# Substitutions in an antibody Fv against a WG repeat-containing protein

The starting design was an antibody Fv with no reliably modelled position on its target, a WG repeat-containing protein from Campylobacter coli. All structures and binding changes described here were computational predictions rather than observations.

Target sequence: MARVELDGKIGFIDKSGEFAIKPEFDYVWDFREGLARVELDGKIGFIDKSGKIIAKPEFDDISYFSEGLAKVWLNGKIGFIDKSGKIIAKPEFDKV

Starting design: VH: QITLKESGPTLVKPTQTLTLTCSFSGFSLNNEDIAVGWIRQPPGKALEWLALIEYEDFTRHTTSLKTRLTISKDTSKNQVVLTMTNMDPVDTATYYCARLTSHEGHTSHYFDIWGQGTTVTVSS VL: ELVLTQPPSVSAAPGQKVTISCSGSSSDFANYFVSWYQQLPGTAPKLLIYDNDKRPSGIPDRFSGSKSGTSATLGITGLQTGDEADYYCGTDKGYAREYVFGGGTELTVL

Structure prediction before any mutation:
């Protein structure tokens, strides 16, 4: 897949030039382990390779995954999310 | 050891195009966590961000100068090039290149290593 | 457009504590991560603080950062004459992902 921009939104096209992921996000990071972080309206979420939203763009930040977990930030607090989008620890810690 | 060094002309005339090269070593533009940006500082004035380029050739430019700025890279040479058209005396400044990075996979980035800067004077 | 406002100058005596504020013009700034840069006279800027309150290796712990609401703060304790510099806050969450610097604060050690 190749990253493309249309009308200020980011998406991906396949080898045939068709949209694999429609250009709906303000930013899309590279896929890592089948998931990509996305930004919409200043919030971070992540999608799978089909463009399915696995975590809605509602966090202030999301780290990359390490051993199946990613840190999530919300309102200055830190939590953890898994690759399925399940909140493992709510964003309630000041430091981790 | 990570370093960045700016090179290019130190004197240009009004209306000319400025081309500055950032040569860096100790890292590569090889993932989404790393970018190279350009910042300028007019004498006695604040820092002003100009542009950045990411690993996948995505670029961002300050809106006020977007039509005058082009940023590109040559990853085989570890270089980033800034071009600024239609130079004016108000563009007289020290120009820095710097590495933009993040910590622990944050999408939030900051400039952790800066070049020494190069002073460009625009005068007739 | 996001504007970061800093006091133009602050001063304190050697050995004392000083704080430098950075206020964002948008309420969304409360959720942004802030970095601080030191620029000694005639030199390039240097990173002091990232992610609101983290220090890079080699930055002494008398430099600290904090963030509350729409205001970020750089604190410097045990002030030394070598701390005379300009200090800038910054964030990468400006409009259209532009990087935004504050206007800078000149620290004088009296």

HC and LC denote the binder's heavy and light chains, each numbered sequentially. Every candidate was made from, and compared with, the baseline, meaning the best design up to that point.

## HC T107N + LC D53L

The first candidate combined HC T107N in CDR-H3 with LC D53L in CDR-L2; neither original residue had assignable contacts. It scored below the baseline and was set aside. Its own placement was also uncertain, leaving no structural explanation.

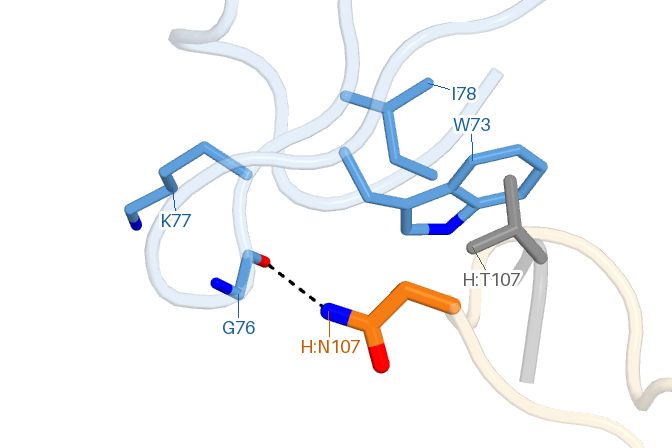
HC T107N near target W73, G76, K77 and I78 (blue), with the old side chain in gray, the new one in orange and the old binder laid onto the new pose. Throughout, dashed lines are the polar contacts of just the one model drawn; the text counts only contacts that most of the models share.

## HC E32D + HC E104Y + LC R97S

HC E32D shortened a CDR-H1 acid, while HC E104Y and LC R97S removed charges from CDR-H3 and CDR-L3, all at positions without known partners. Computed binding went down, no dependable pose emerged, and the baseline was kept.

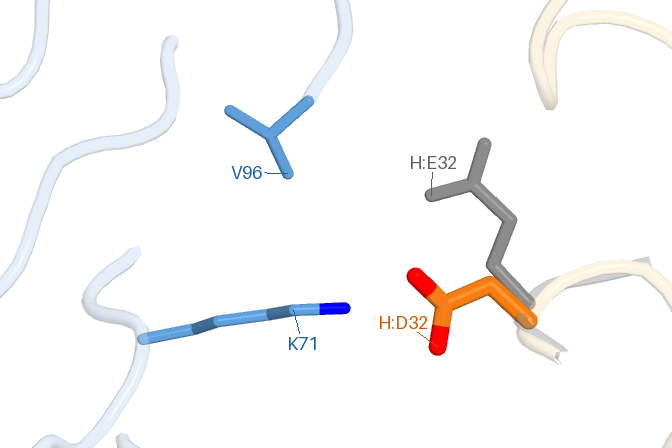
HC E32D with target K71 and V96, the old binder superposed on the new pose.

## HC E32Y + LC N31Y

Tyrosines replaced HC E32 and, in CDR-L1, LC N31, whose contacts were likewise undefined. The pair underperformed in silico and was dropped. Added aromatic surface did not settle the Fv on the target.

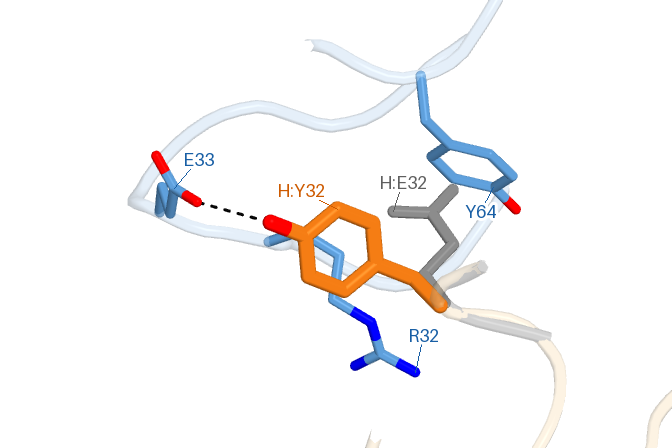
HC E32Y with target R32, E33 and Y64, the old binder superposed on the new pose.

## HC H106Y + LC R97V

HC H106Y and LC R97V altered the third CDR of each chain, again without established contacts. They were predicted to impair binding, for reasons the unresolved pose could not reveal. The starting design remained the baseline.

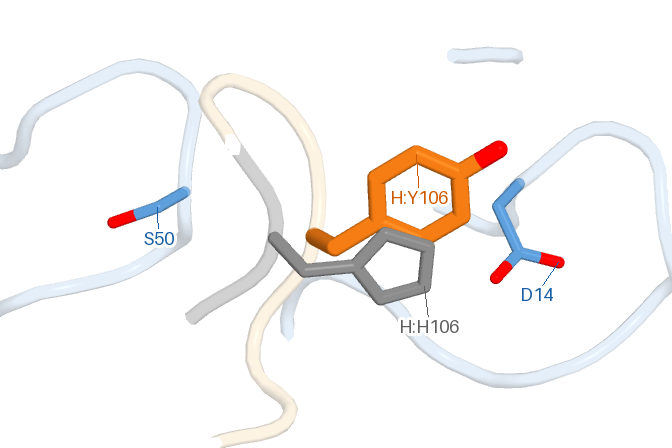
HC H106Y with target D14 and S50, the old binder superposed on the new pose.

## HC E32D + HC E56Q + LC R97S

HC E32D and LC R97S returned alongside HC E56Q, which neutralized a CDR-H2 acid of unknown contacts. This candidate scored far above the baseline and replaced it.

The Fv now adopted a defined pose. HC D32 lay against target W29 and D30, hydrogen-bonded with D30 despite their shared charge, and formed a salt bridge with target R32. HC Q56 contacted target R3 and hydrogen-bonded to target D30, while LC S97 grazed target E39. Glutamine plausibly suited D30 because an amide can donate a hydrogen bond where glutamate would be repelled. The earlier candidate sharing the other substitutions also carried HC E104Y, however, so HC E56Q was not isolated.

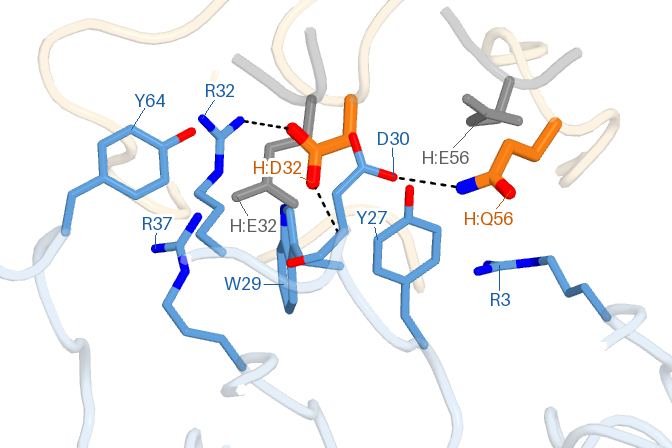
HC E32D and HC E56Q among target R3, W29, D30 and R32.

## HC D32E + HC S108H

HC D32E restored the longer acid beside target W29, D30 and R32, and HC S108H replaced a CDR-H3 serine that lacked a stable partner. Computed binding went up, and both were carried forward.

HC E32 kept those neighbors while adding a salt bridge to target R37 and a hydrogen bond to target Y64. HC H108 hydrogen-bonded to target D61. Elsewhere, LC D28 paired with target K43, and HC D33 lost its bridge to target R32. Glutamate's reach and histidine's new bond could each have contributed.

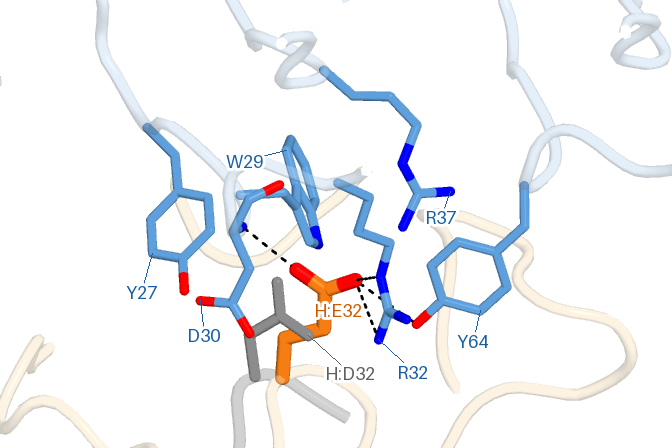
HC D32E among target W29, D30, R32, R37 and Y64.

## LC N31S + LC Y95A

LC N31, resting against target D60, became serine. LC Y95, which contacted target Y27 and W29 from CDR-L3 and bonded through its backbone to target E39, became alanine. The candidate underperformed the baseline in silico and was not retained.

Both new residues kept their partners, but HC E54 and HC Y55 lost packing against target Y27 and D30, respectively. Alanine probably covered the aromatic patch less fully than tyrosine, although the substitutions were not separated.

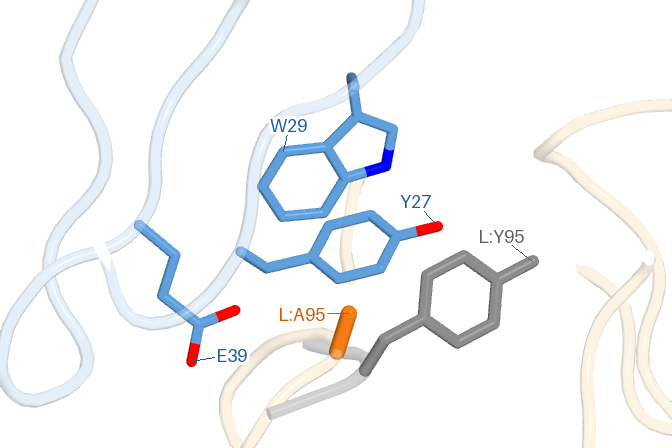
LC Y95A beside target Y27, W29 and E39.

## HC E32D + LC G94N

HC E32D shortened the acid bridging target R32 and R37, while LC G94N replaced a glycine that only brushed target W29 and E39. The combination scored below the baseline, which stood.

LC N94 fitted more closely against those residues, but LC Y95 lost contact with target W29. HC D32 no longer reached target R37 or Y64. Either the shorter acid or crowding in CDR-L3 might have been responsible.

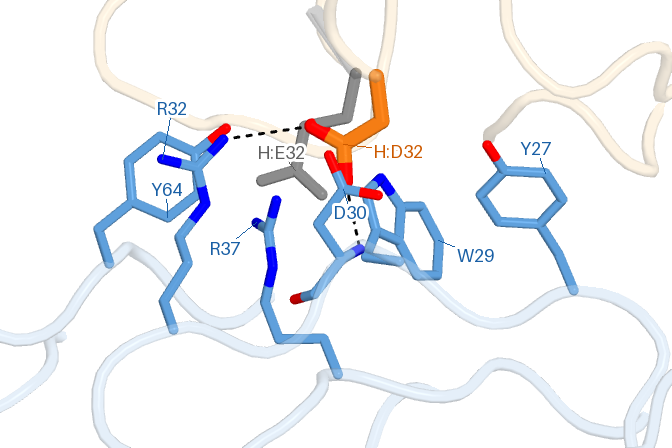
HC E32D among target W29, D30, R32, R37 and Y64.

## HC H106M + HC H108Y

HC H106 and HC H108, each hydrogen-bonded to target D61, became methionine and tyrosine, respectively. Computed binding went down sharply, and the histidines stayed.

Both replacements touched target D61 without hydrogen-bonding to it, and HC Y108 bonded instead to the backbone of target D60. The D61 carboxylate apparently favored polar partners, since covering a charge without satisfying it is costly.

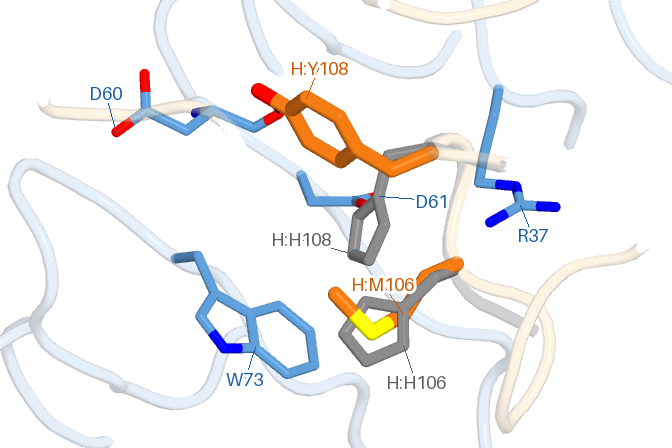
HC H106M and HC H108Y with target R37, D60, D61 and W73.

## HC E54I + HC G105Q

HC E54I replaced a CDR-H2 acid hydrogen-bonded to target Y27, and HC G105Q replaced a glycine whose backbone bonded to target R37. Together they were predicted to impair binding severely and were discarded.

HC I54 retained only packing against target Y27. HC Q105 skimmed target I62 and S63 without the backbone bond, and HC E32 also lost its bridge to target R37. A side chain at HC 105 may have disturbed the arginine's surroundings, compounding the lost bond to the tyrosine.

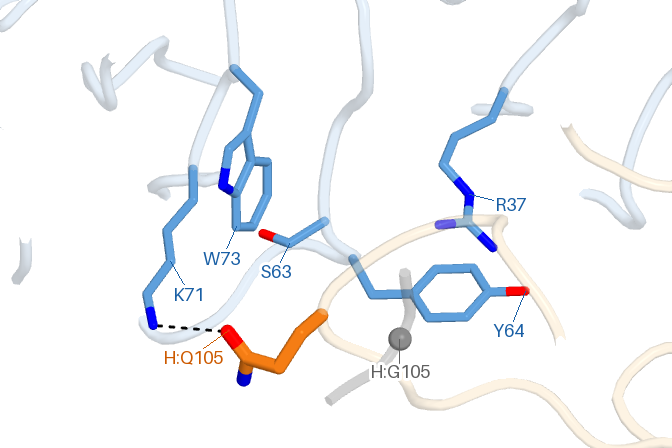
HC G105Q with target R37, S63, Y64, K71 and W73.

## HC T107A + LC K93Y

Alanine replaced HC T107, which nestled against target W29, R37 and I44 and hydrogen-bonded to target D61. Tyrosine replaced LC K93, which formed a salt bridge with target D60 near the like-charged target K43. The candidate scored far below the baseline and was dropped.

It could no longer be placed reliably. Removing both a hydroxyl and a positive charge from this acidic patch was a plausible cause, though their shares were unknown.

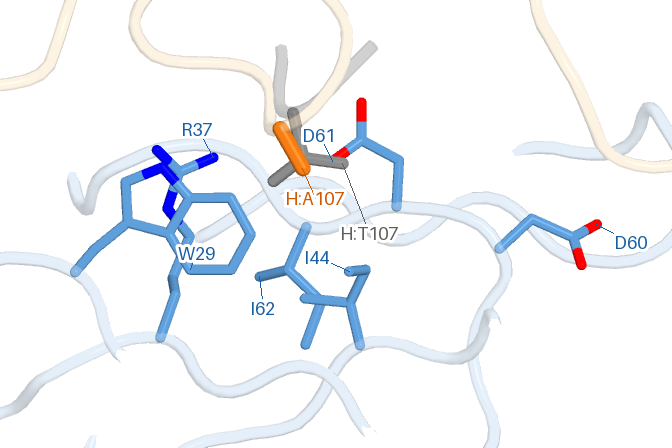
HC T107A among target W29, R37, I44 and D61.

## LC K93D + LC G94N

LC K93D reversed the charge facing target D60, and LC G94N enlarged the residue near target W29 and E39. The pair greatly underperformed in silico, leaving the baseline unchanged.

No trustworthy pose remained. Judging from the baseline geometry, aspartate would have turned attraction to target D60 into repulsion, although the asparagine could also have contributed.

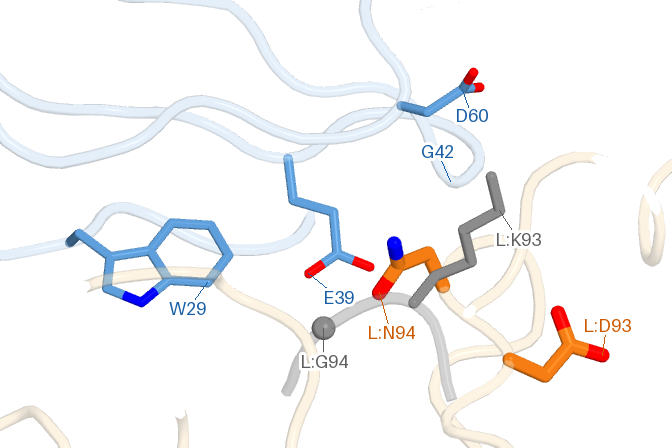
LC G94N and LC K93D with target W29, E39, G42 and D60, the variant overlaid on the earlier pose.

## HC E32K + LC F33N

HC E32K put lysine in place of the acid paired with target R32 and R37, and LC F33N removed a CDR-L1 ring lying against target W73. Computed binding fell steeply, and neither was kept.

The pose shifted, leaving HC K32 in marginal contact with target R32 and LC N33 without a consistent partner. Repulsion from the arginines and lost aromatic contact probably both mattered.

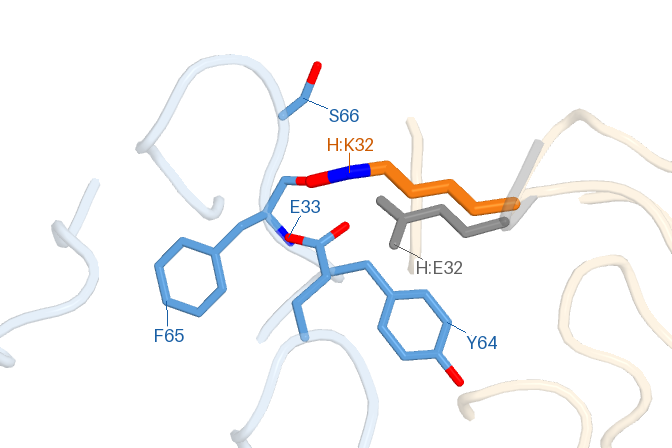
HC E32K with target E33, Y64, F65 and S66, the old binder superposed on the new pose.

## LC N31S + LC Y95W

LC N31, next to target D60, again became serine, while LC Y95, against target Y27 and W29, became tryptophan. This combination was predicted to improve binding and became the baseline.

Both positions kept their partners. LC D53 gained a salt bridge with target K95 and LC K93 met target G42, whereas LC D28 lost both its bridge to target K43 and its unfavorable proximity to target D60. The alanine candidate differed only at LC 95, which isolated tryptophan's advantage over alanine, probably through fuller coverage of the aromatic patch. The gain over the previous baseline could also have involved LC N31S.

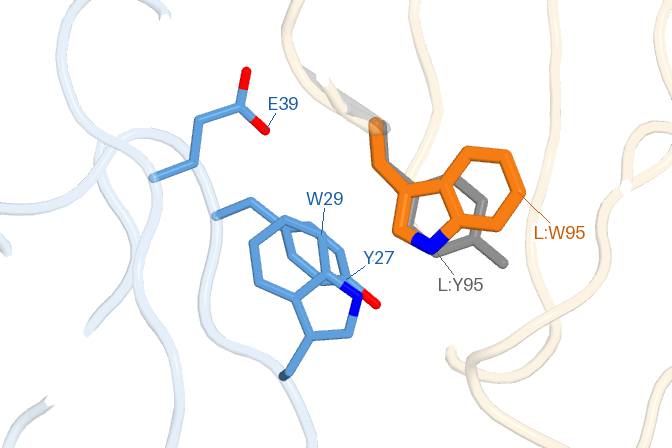
LC Y95W beside target Y27, W29 and E39.

## HC E32D + HC G105D

Aspartates replaced HC E32 and HC G105, which engaged target R37 through side chain and backbone, respectively. The candidate scored below the baseline and was set aside.

HC D32 again fell short of target R37 and Y64. HC D105 rested against target S63 without bonding to the arginine, and hydrogen bonds from HC D33 to target Y64 and HC H106 to target D61 disappeared. This was consistent with a preference for the longer acid and for glycine, without separating them.

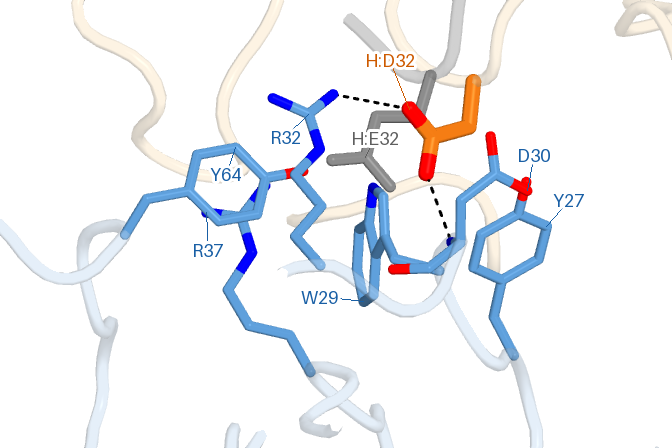
HC E32D among target W29, D30, R32, R37 and Y64.

## HC Q56Y + LC K93D

HC Q56Y replaced the amide bonded to target D30, and LC K93D replaced the lysine touching target G42 and paired with target D60. They were predicted to impair binding greatly, so the baseline was retained.

The pose became indeterminate, as in every candidate that replaced LC K93. That pattern implicated the lysine, although it was never changed alone and the bulky tyrosine might also have interfered.

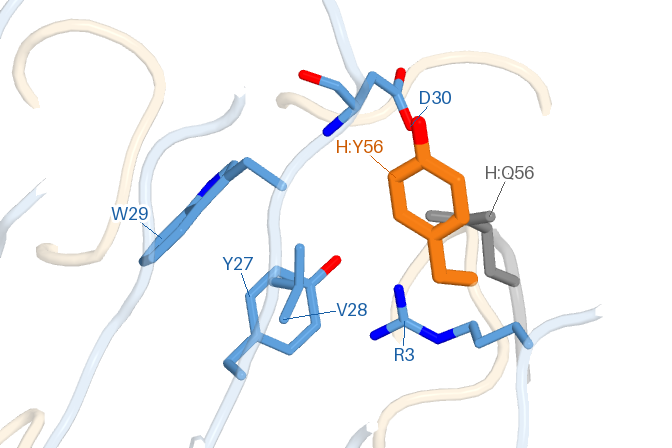
HC Q56Y with target R3, Y27, W29 and D30, the variant overlaid on the earlier pose.

## The final design and the target's preferences

The best design carried HC E56Q + HC S108H + LC N31S + LC Y95W + LC R97S, with HC E32 back as it began. It scored far above the start and had a confidently modelled interface.

Final design: VH: QITLKESGPTLVKPTQTLTLTCSFSGFSLNNEDIAVGWIRQPPGKALEWLALIEYQDFTRHTTSLKTRLTISKDTSKNQVVLTMTNMDPVDTATYYCARLTSHEGHTHHYFDIWGQGTTVTVSS VL: ELVLTQPPSVSAAPGQKVTISCSGSSSDFASYFVSWYQQLPGTAPKLLIYDNDKRPSGIPDRFSGSKSGTSATLGITGLQTGDEADYYCGTDKGWASEYVFGGGTELTVL

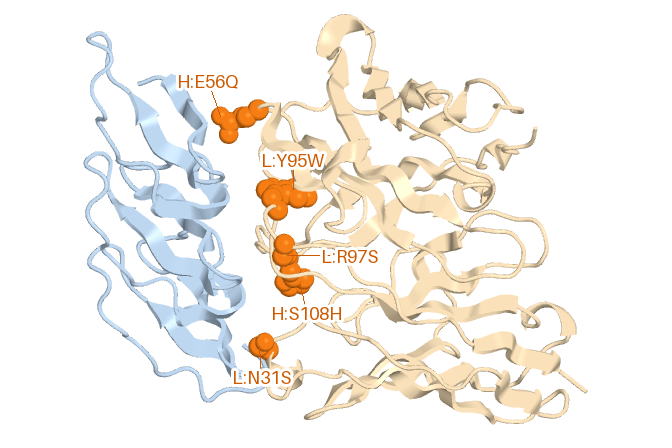
The final complex, with the target in pale blue, the binder in pale orange and side chains differing from the start as orange spheres.

The predictions favored matching each charged patch locally. Target R32 and R37 suited a long acid at HC 32, with glycine at HC 105 offering its backbone to R37. Target D30 suited neutral hydrogen-bond donors, HC Y55 and HC Q56. Target D61 took polar bonds from HC H106, T107 and H108, while target D60 paired with the positive LC K93.

Exposed rings favored aromatic cover, with LC W95 against target Y27 and W29, LC F33 against target W73, and the unvaried HC F58 against target I10 and Y27. HC E54 and HC D33 hydrogen-bonded to target Y27 and Y64, respectively, and the backbone of LC 95–97 engaged target E39.

Although substitutions always came in combination, the predictions argued against shortening the HC 32 acid or reversing its charge, adding side chains at HC 105 or LC 94, and reducing LC 95 to alanine. They also disfavored acids at HC 56 or LC 93, and exchanging the hydrogen bonds around target D61 for packing alone.